# Editing a minibinder against a putative structural protein

The target, a putative structural protein: MAVIRLDKIAGVHLESVVHTAEMKNGYFVQLGALVAGETELYEVKVPAVDADLKKEFVLVSAPEVMVDPRKAGLKHFVIEAGTTARAYHLVKGDVITLTEDLIDGTPVKNQFVVPQAGSMKLEASADGGSVEVSLVLEVVRETTLGYDNTKAFQLRVIKA

The starting minibinder: GELERLRRKFPYSYYYYLYYYYYYRNRYYDKLRRGEPAEGARLDFESIQFQMEELFFWYRFEMRRIRRRLAAA

Structure prediction before any mutation:
Amino acid sequence: MAVIRLDKIAGVHLESVVHTAEMKNGYFVQLGALVAGETELYEVKVPAVDADLKKEFVLVSAPEVMVDPRKAGLKHFVIEAGTTARAYHLVKGDVITLTEDLIDGTPVKNQFVVPQAGSMKLEASADGGSVEVSLVLEVVRETTLGYDNTKAFQLRVIKA
Amino acid sequence: GELERLRRKFPYSYYYYLYYYYYYRNRYYDKLRRGEPAEGARLDFESIQFQMEELFFWYRFEMRRIRRRLAAA
Repeated sequence: MAVIRLDKIAGVHLESVVHTAEMKNGYFVQLGALVAGETELYEVKVPAVDADLKKEFVLVSAPEVMVDPRKAGLKHFVIEAGTTARAYHLVKGDVITLTEDLIDGTPVKNQFVVPQAGSMKLEASADGGSVEVSLVLEVVRETTLGYDNTKAFQLRVIKA
Repeated sequence: GELERLRRKFPYSYYYYLYYYYYYRNRYYDKLRRGEPAEGARLDFESIQFQMEELFFWYRFEMRRIRRRLAAA
């Protein structure tokens, strides 16, 4: 099952990334150093402190690889540690839909979700962040994703 | 090894997306045929199409990267 939907994204600014821990599609991370011996692959950096939140974020989205195609829509895909993924720079006006498990807290229509320190998940924010952040998305509406109607939120980028 | 594993993964990933391509396409066209609101189904269909394109980009990127490492060995 897909845990994200790329409703409307420009799709022209993408990166290849790798992380030493597992990731999920719909996580937001920062670019670290270029991997030794590579020309196009960056290590993932997870913001450690609020001051890091001023740096640009990318949306992790890798092809979902499944062993059994008939079961693929019933399970969350996990990007294994050390495997490469694609990641997107979002721009103002882009729209994505994320299942509720990708967002800490409870998103509210017309409020916001923002990155947070110490986590690759977005978090709900009533005012768009009490600290300076480089990425803010507005909660457009509650909806569902997938054939099992998993609760999800449509988000529009208002600052990137 | 690594190249062989990548070549095995691609068909599974391709058929996964192909299955959902037809699943979401049929949902969207069924809603259109019945005159029902179809925006959500359209977004699902268009998103799976985009992700299939990304699968091909990912595959080419990985093939290039692995071949580069093998040539350097």

Every structure and binding outcome here is computed, not measured.

## G40D

The predicted grip of the G40D mutant on the target tightens greatly. Glycine 40, in the binder's second helix, only grazes target R5. Aspartate forms salt bridges with target R5 and R141, a hydrogen bond to T143, and a backbone hydrogen bond with R5. Placing a negative charge between these arginines likely explains the gain. This mutant becomes the running best.

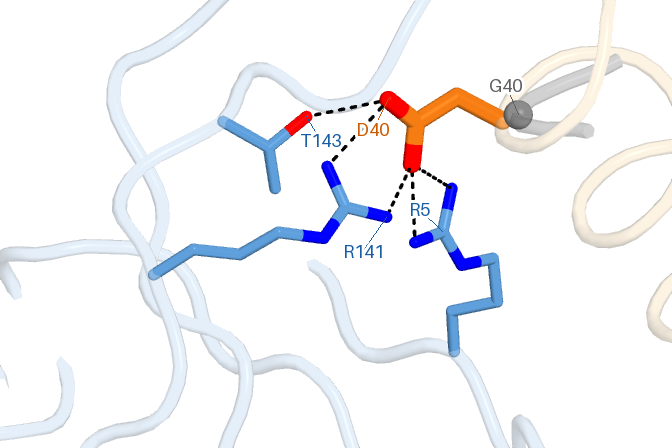
G40D beside target R5, R141 and T143, with the old side chain gray, the new one orange and target residues blue. Only one of the repeated predictions is pictured each time, with dashes for its possible hydrogen bonds; a bond that most other predictions lack is treated as absent in the text.

## Q51L

Mutant Q51L shows a large loss in predicted affinity. Binder Q51, in the second helix, has no consistent target contact, yet with leucine the complex has no reliable modelled arrangement. The contacts don't explain why, and glutamine stays.

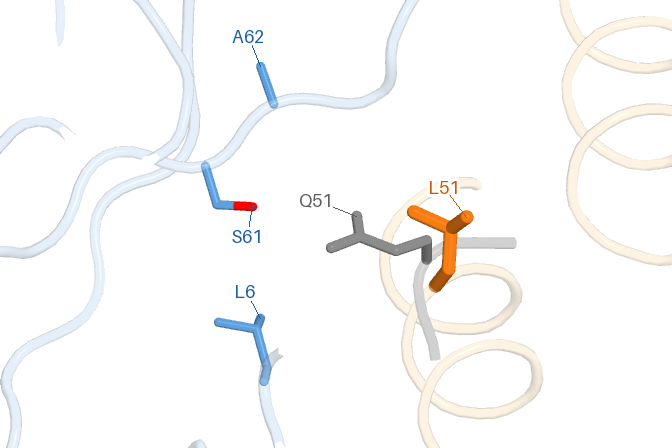
Q51L with target L6, S61 and A62.

## F57W

Should F57W be adopted, the target is expected to be held about as tightly. Binder F57 brushes target R86, while the larger tryptophan lies against it. That added contact brings no evident benefit, and the replacement is not kept.

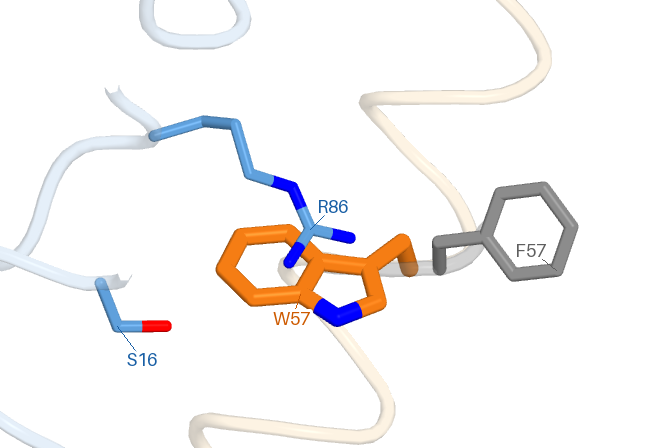
F57W with target S16 and R86.

## E39L, F50W and L55K

Built into the running best, E39L, F50W and L55K sharply loosen predicted binding. Binder E39 lies just within reach of target R141, F50 nestles against target L6, I9 and Y88, and L55 rests on target P63. The mutant cannot be placed with confidence and is dropped. Extra bulk at 50 or a charge at the nonpolar 55 contact could be responsible, but neither is isolated.

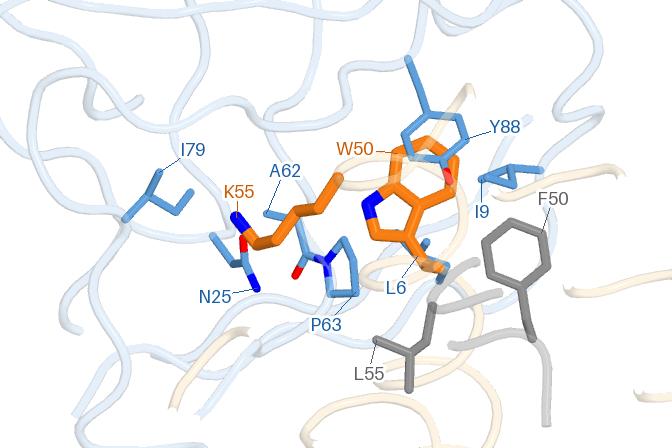
L55K and F50W laid onto the earlier design's pose, with target residues including L6, I9, P63 and Y88.

## L43K, S47I and R65T

With L43K, S47I and R65T, the modelled grip weakens greatly, and no dependable pose emerges. In the running best, binder L43 lies against target R5 and D7, S47 hydrogen-bonds to the target's L6 backbone, and R65 pairs with target E38. Lysine could repel the target arginine, isoleucine lacks a hydroxyl, and threonine cannot form a salt bridge. Any of these might contribute, and none is retained.

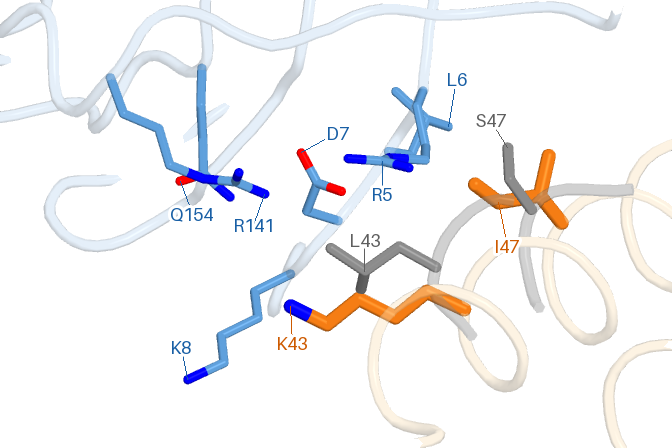
L43K and S47I with target residues including R5, L6 and D7.

## S13L, Y20K and D40E

The mutant combining S13L, Y20K and D40E loses predicted affinity. On the binder's first helix, L13 trades serine's hydrogen bonds to the target's E64 and M66 backbone for packing against P63 and V65. Position 20 gives up target L74 for a salt bridge with E64. The binder's new glutamate at 40 keeps aspartate's side-chain partners but loses the backbone bond with target R5. The lost hydrogen bonds may outweigh the gains, and the running best stands.

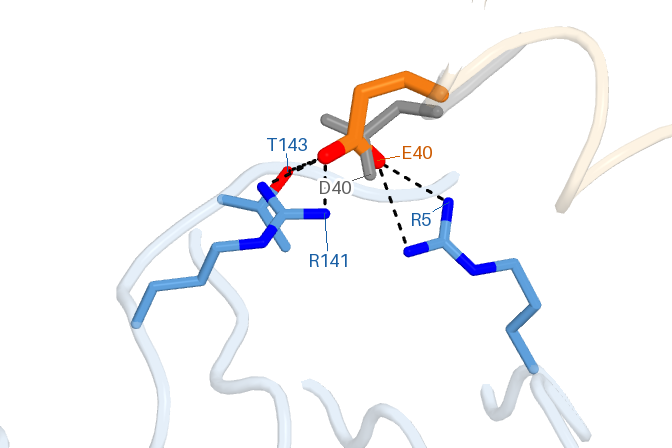
D40E with target R5, R141 and T143.

## F50V

If F50V is adopted, the modelled hold on the target stays about the same. Valine loses the binder ring's contact with target I9 and only skims L6 and Y88. Filling this nonpolar patch therefore seems less important than the ring's packing suggests. With nothing gained, F50 remains.

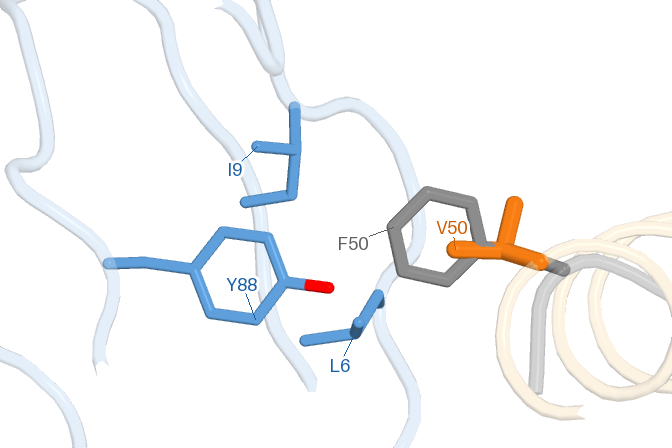
F50V with target L6, I9 and Y88.

## Y20L, F57H and F61H

Introduced together, Y20L, F57H and F61H tighten predicted binding. Binder position 20 leaves target L74 and lightly meets Y147, while 57 stays at the fringe of target R86. At 61, phenylalanine lay against target S16 and E40, whereas histidine both touches E40 and hydrogen-bonds to it. Binder K9 also gains a salt bridge with target E64.

A polar ring plausibly suits an acidic neighbor, although no single replacement can take the credit. All three join G40D in the running best.

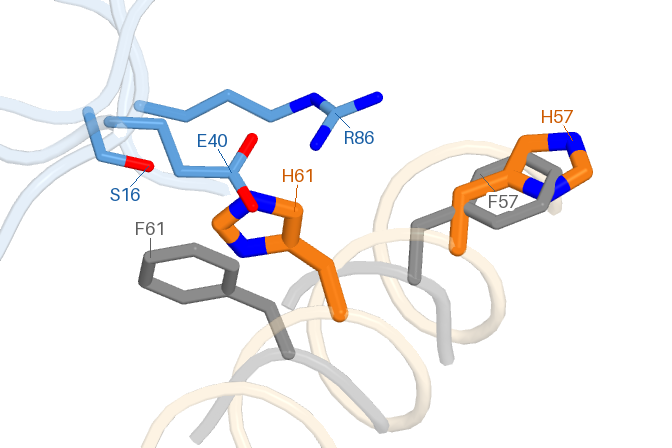
F61H and F57H with target S16, E40 and R86.

## Y16L, S47D and H57W

The computed grip of the Y16L, S47D and H57W mutant loosens. Binder Y16 covers target V65 and G73, but leucine merely grazes E64, and the salt bridge from binder K9 disappears. Binder D47 keeps serine's contacts, and W57 leans on target R86. Since tryptophan at 57 was neutral earlier, the lost packing at 16 is a reasonable but unproven suspect. The mutant is set aside.

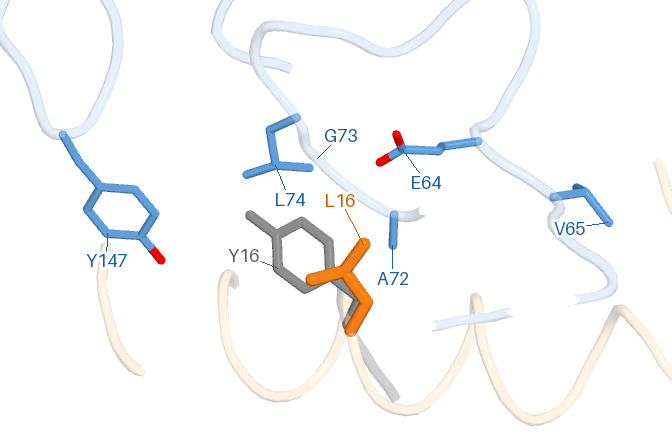
Y16L with target residues including E64, V65 and G73.

## Y12W, Q51M and E54R

Combining Y12W, Q51M and E54R brings essentially no change in predicted affinity. Binder position 12 swaps target V67 for P69 and a hydrogen bond to the M66 backbone, and M51 settles against target P63. Binder R54 still touches target Y88 but forfeits glutamate's hydrogen bond to it and the salt bridge with R86. Gains and losses may cancel, and none of the replacements carries forward.

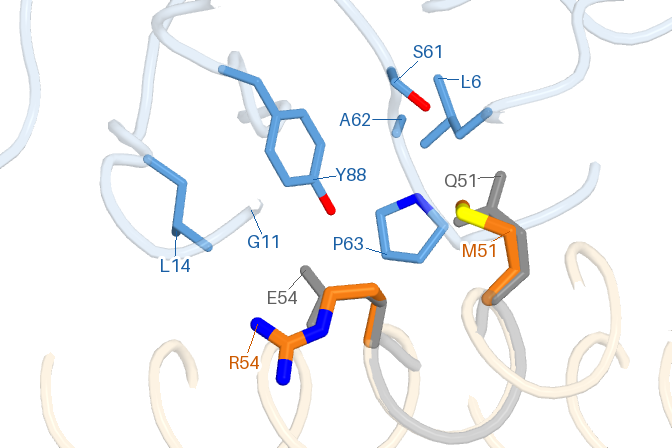
E54R and Q51M with target residues including S61, P63 and Y88.

## D40Q

Should D40Q be adopted, the target is predicted to be held more weakly. The binder's glutamine keeps the hydrogen bond to target T143 but loses the salt bridges with R5 and R141 and the backbone bond with R5. This supports the idea that charge matters here, beyond polarity alone. Aspartate stays.

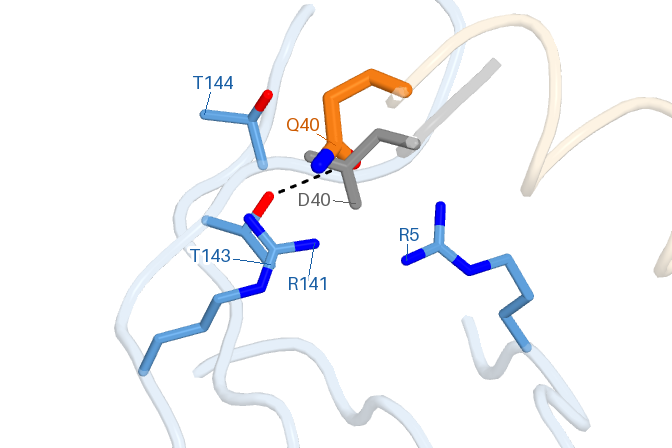
D40Q with target R5, R141, T143 and T144.

## L43F

Engineered into the running best, L43F greatly loosens modelled binding. Phenylalanine touches target R5 and D7 just as leucine does, but the binder shifts. On the other helix, binder Y12 loses target V67, and Y17 loses its bond to the target's P63 backbone. The ring may be too bulky to let both helices sit as before, and leucine is retained.

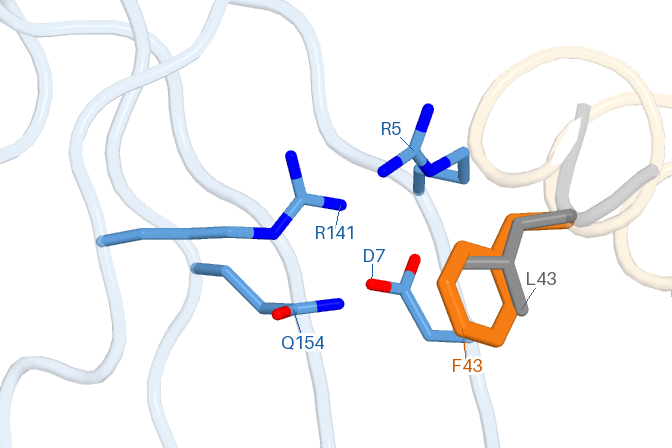
L43F with target R5, D7, R141 and Q154.

## Y19R, L43N and R65P

With Y19R, L43N and R65P, the predicted grip slackens severely, leaving no trustworthy pose. Binder Y19 has only a glancing contact with target Y147, but L43 sits against target R5 and D7, and R65 engages target E38 and L41. Asparagine offers less nonpolar surface, while proline removes a charge and tends to break helices. Their effects cannot be separated, and the mutant is discarded.

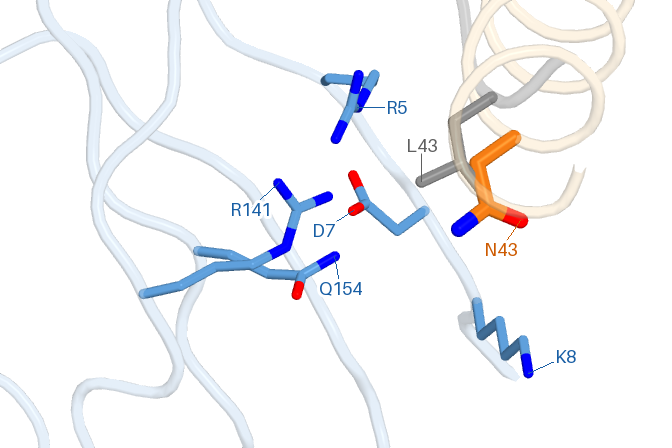
L43N with target residues including R5, D7 and R141.

## F50Y

Mutant F50Y shows a loss in computed affinity. Tyrosine meets the same target residues, L6, I9 and Y88, while binder H61 loses its hydrogen bond to target E40. Since valine was tolerated, the trouble may be fitting an extra hydroxyl into a largely nonpolar patch. Phenylalanine stays.

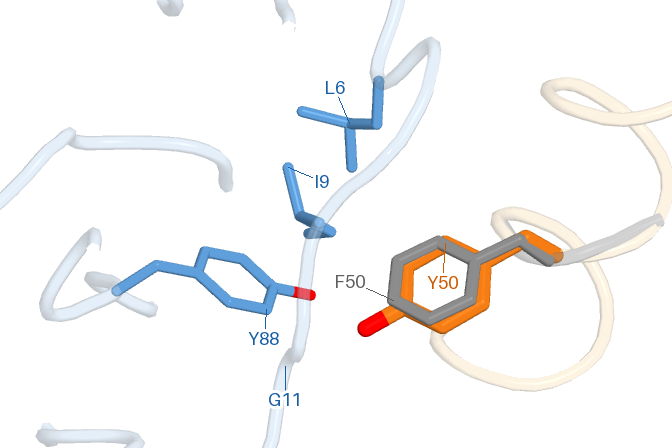
F50Y with target L6, I9, G11 and Y88.

## Y17L

With Y17L in place, the target is expected to be held about equally tightly. Binder Y17 rests on target P63 and V65 and hydrogen-bonds to the P63 backbone, whereas leucine hardly reaches P63. New contacts from binder K9, Y16 and Q51 may compensate. The running best is unchanged.

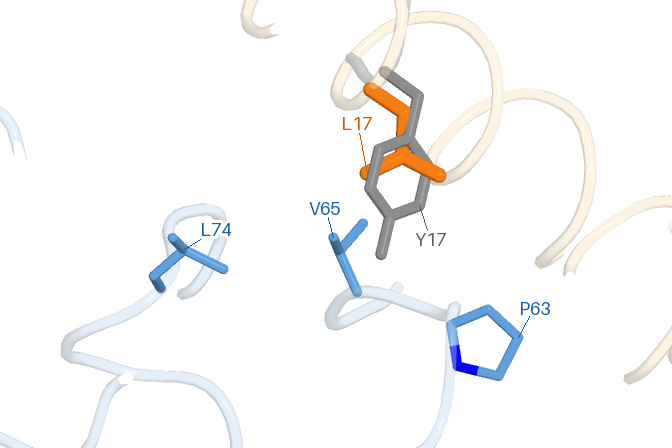
Y17L with target P63, V65 and L74.

## R5M, Q51M and H57Q

Added to the running best, the binder replacements R5M, Q51M and H57Q roughly preserve predicted binding. Position 5 has no lasting target contact either way, and 57 remains peripheral to target R86. Binder M51 again meets target P63, while S47 loses its bond to the target's L6 backbone. Methionine's tolerance at 51 suggests that leucine's problem was its branched shape rather than its nonpolar character. These replacements are not kept.

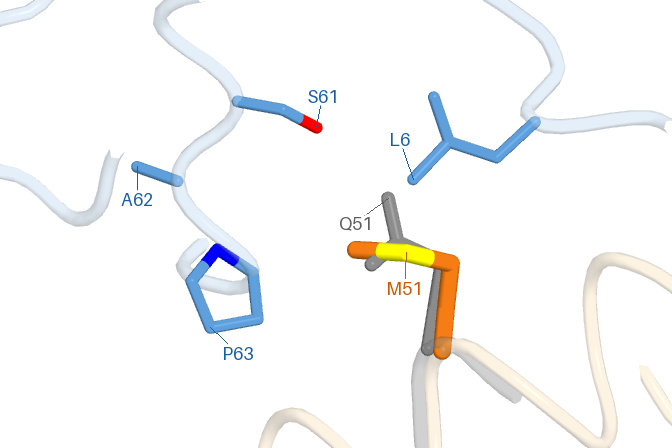
Q51M with target L6, S61, A62 and P63.

## The overall best

The best design carries Y20L, G40D, F57H and F61H, and is predicted to bind far better than the start, with a confidently modelled interface.

Its sequence: GELERLRRKFPYSYYYYLYLYYYYRNRYYDKLRRGEPAEDARLDFESIQFQMEELFHWYRHEMRRIRRRLAAA

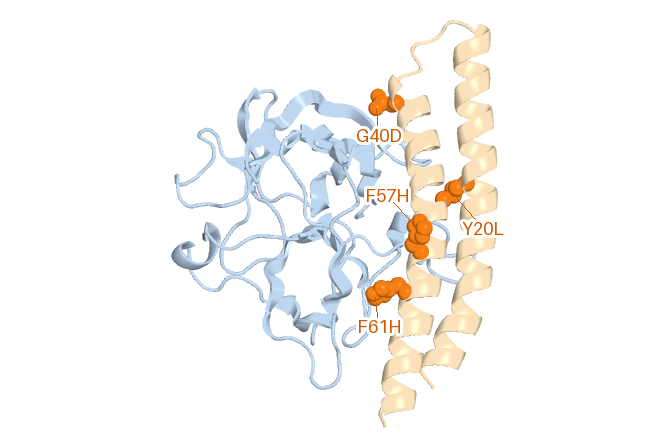
The final complex, with the target pale blue, the binder pale orange and side chains that differ from the start as orange spheres.

## What the predictions favor

The clearest preference is for aspartate at binder position 40, facing target R5, R141 and T143. Beside it, the predictions favor leucine at 43, with D44 and S47 also engaging target R5. Position 50 suits a nonpolar side chain no larger than phenylalanine.

Farther along, binder L55 and W58 cover target P63, E54 pairs with target R86, and H61, R65, R68 and R69 meet the acidic target residues E38 and E40. On the first helix, K9, S13 and Y16 hold the target loop around E64 and V65. These contacts look worth preserving, though none was tested alone. Binder positions 17 and 57 appear more forgiving.

The predictions argue against glutamine at 40, phenylalanine at 43, tyrosine at 50, leucine at 51 and, less certainly, proline at 65.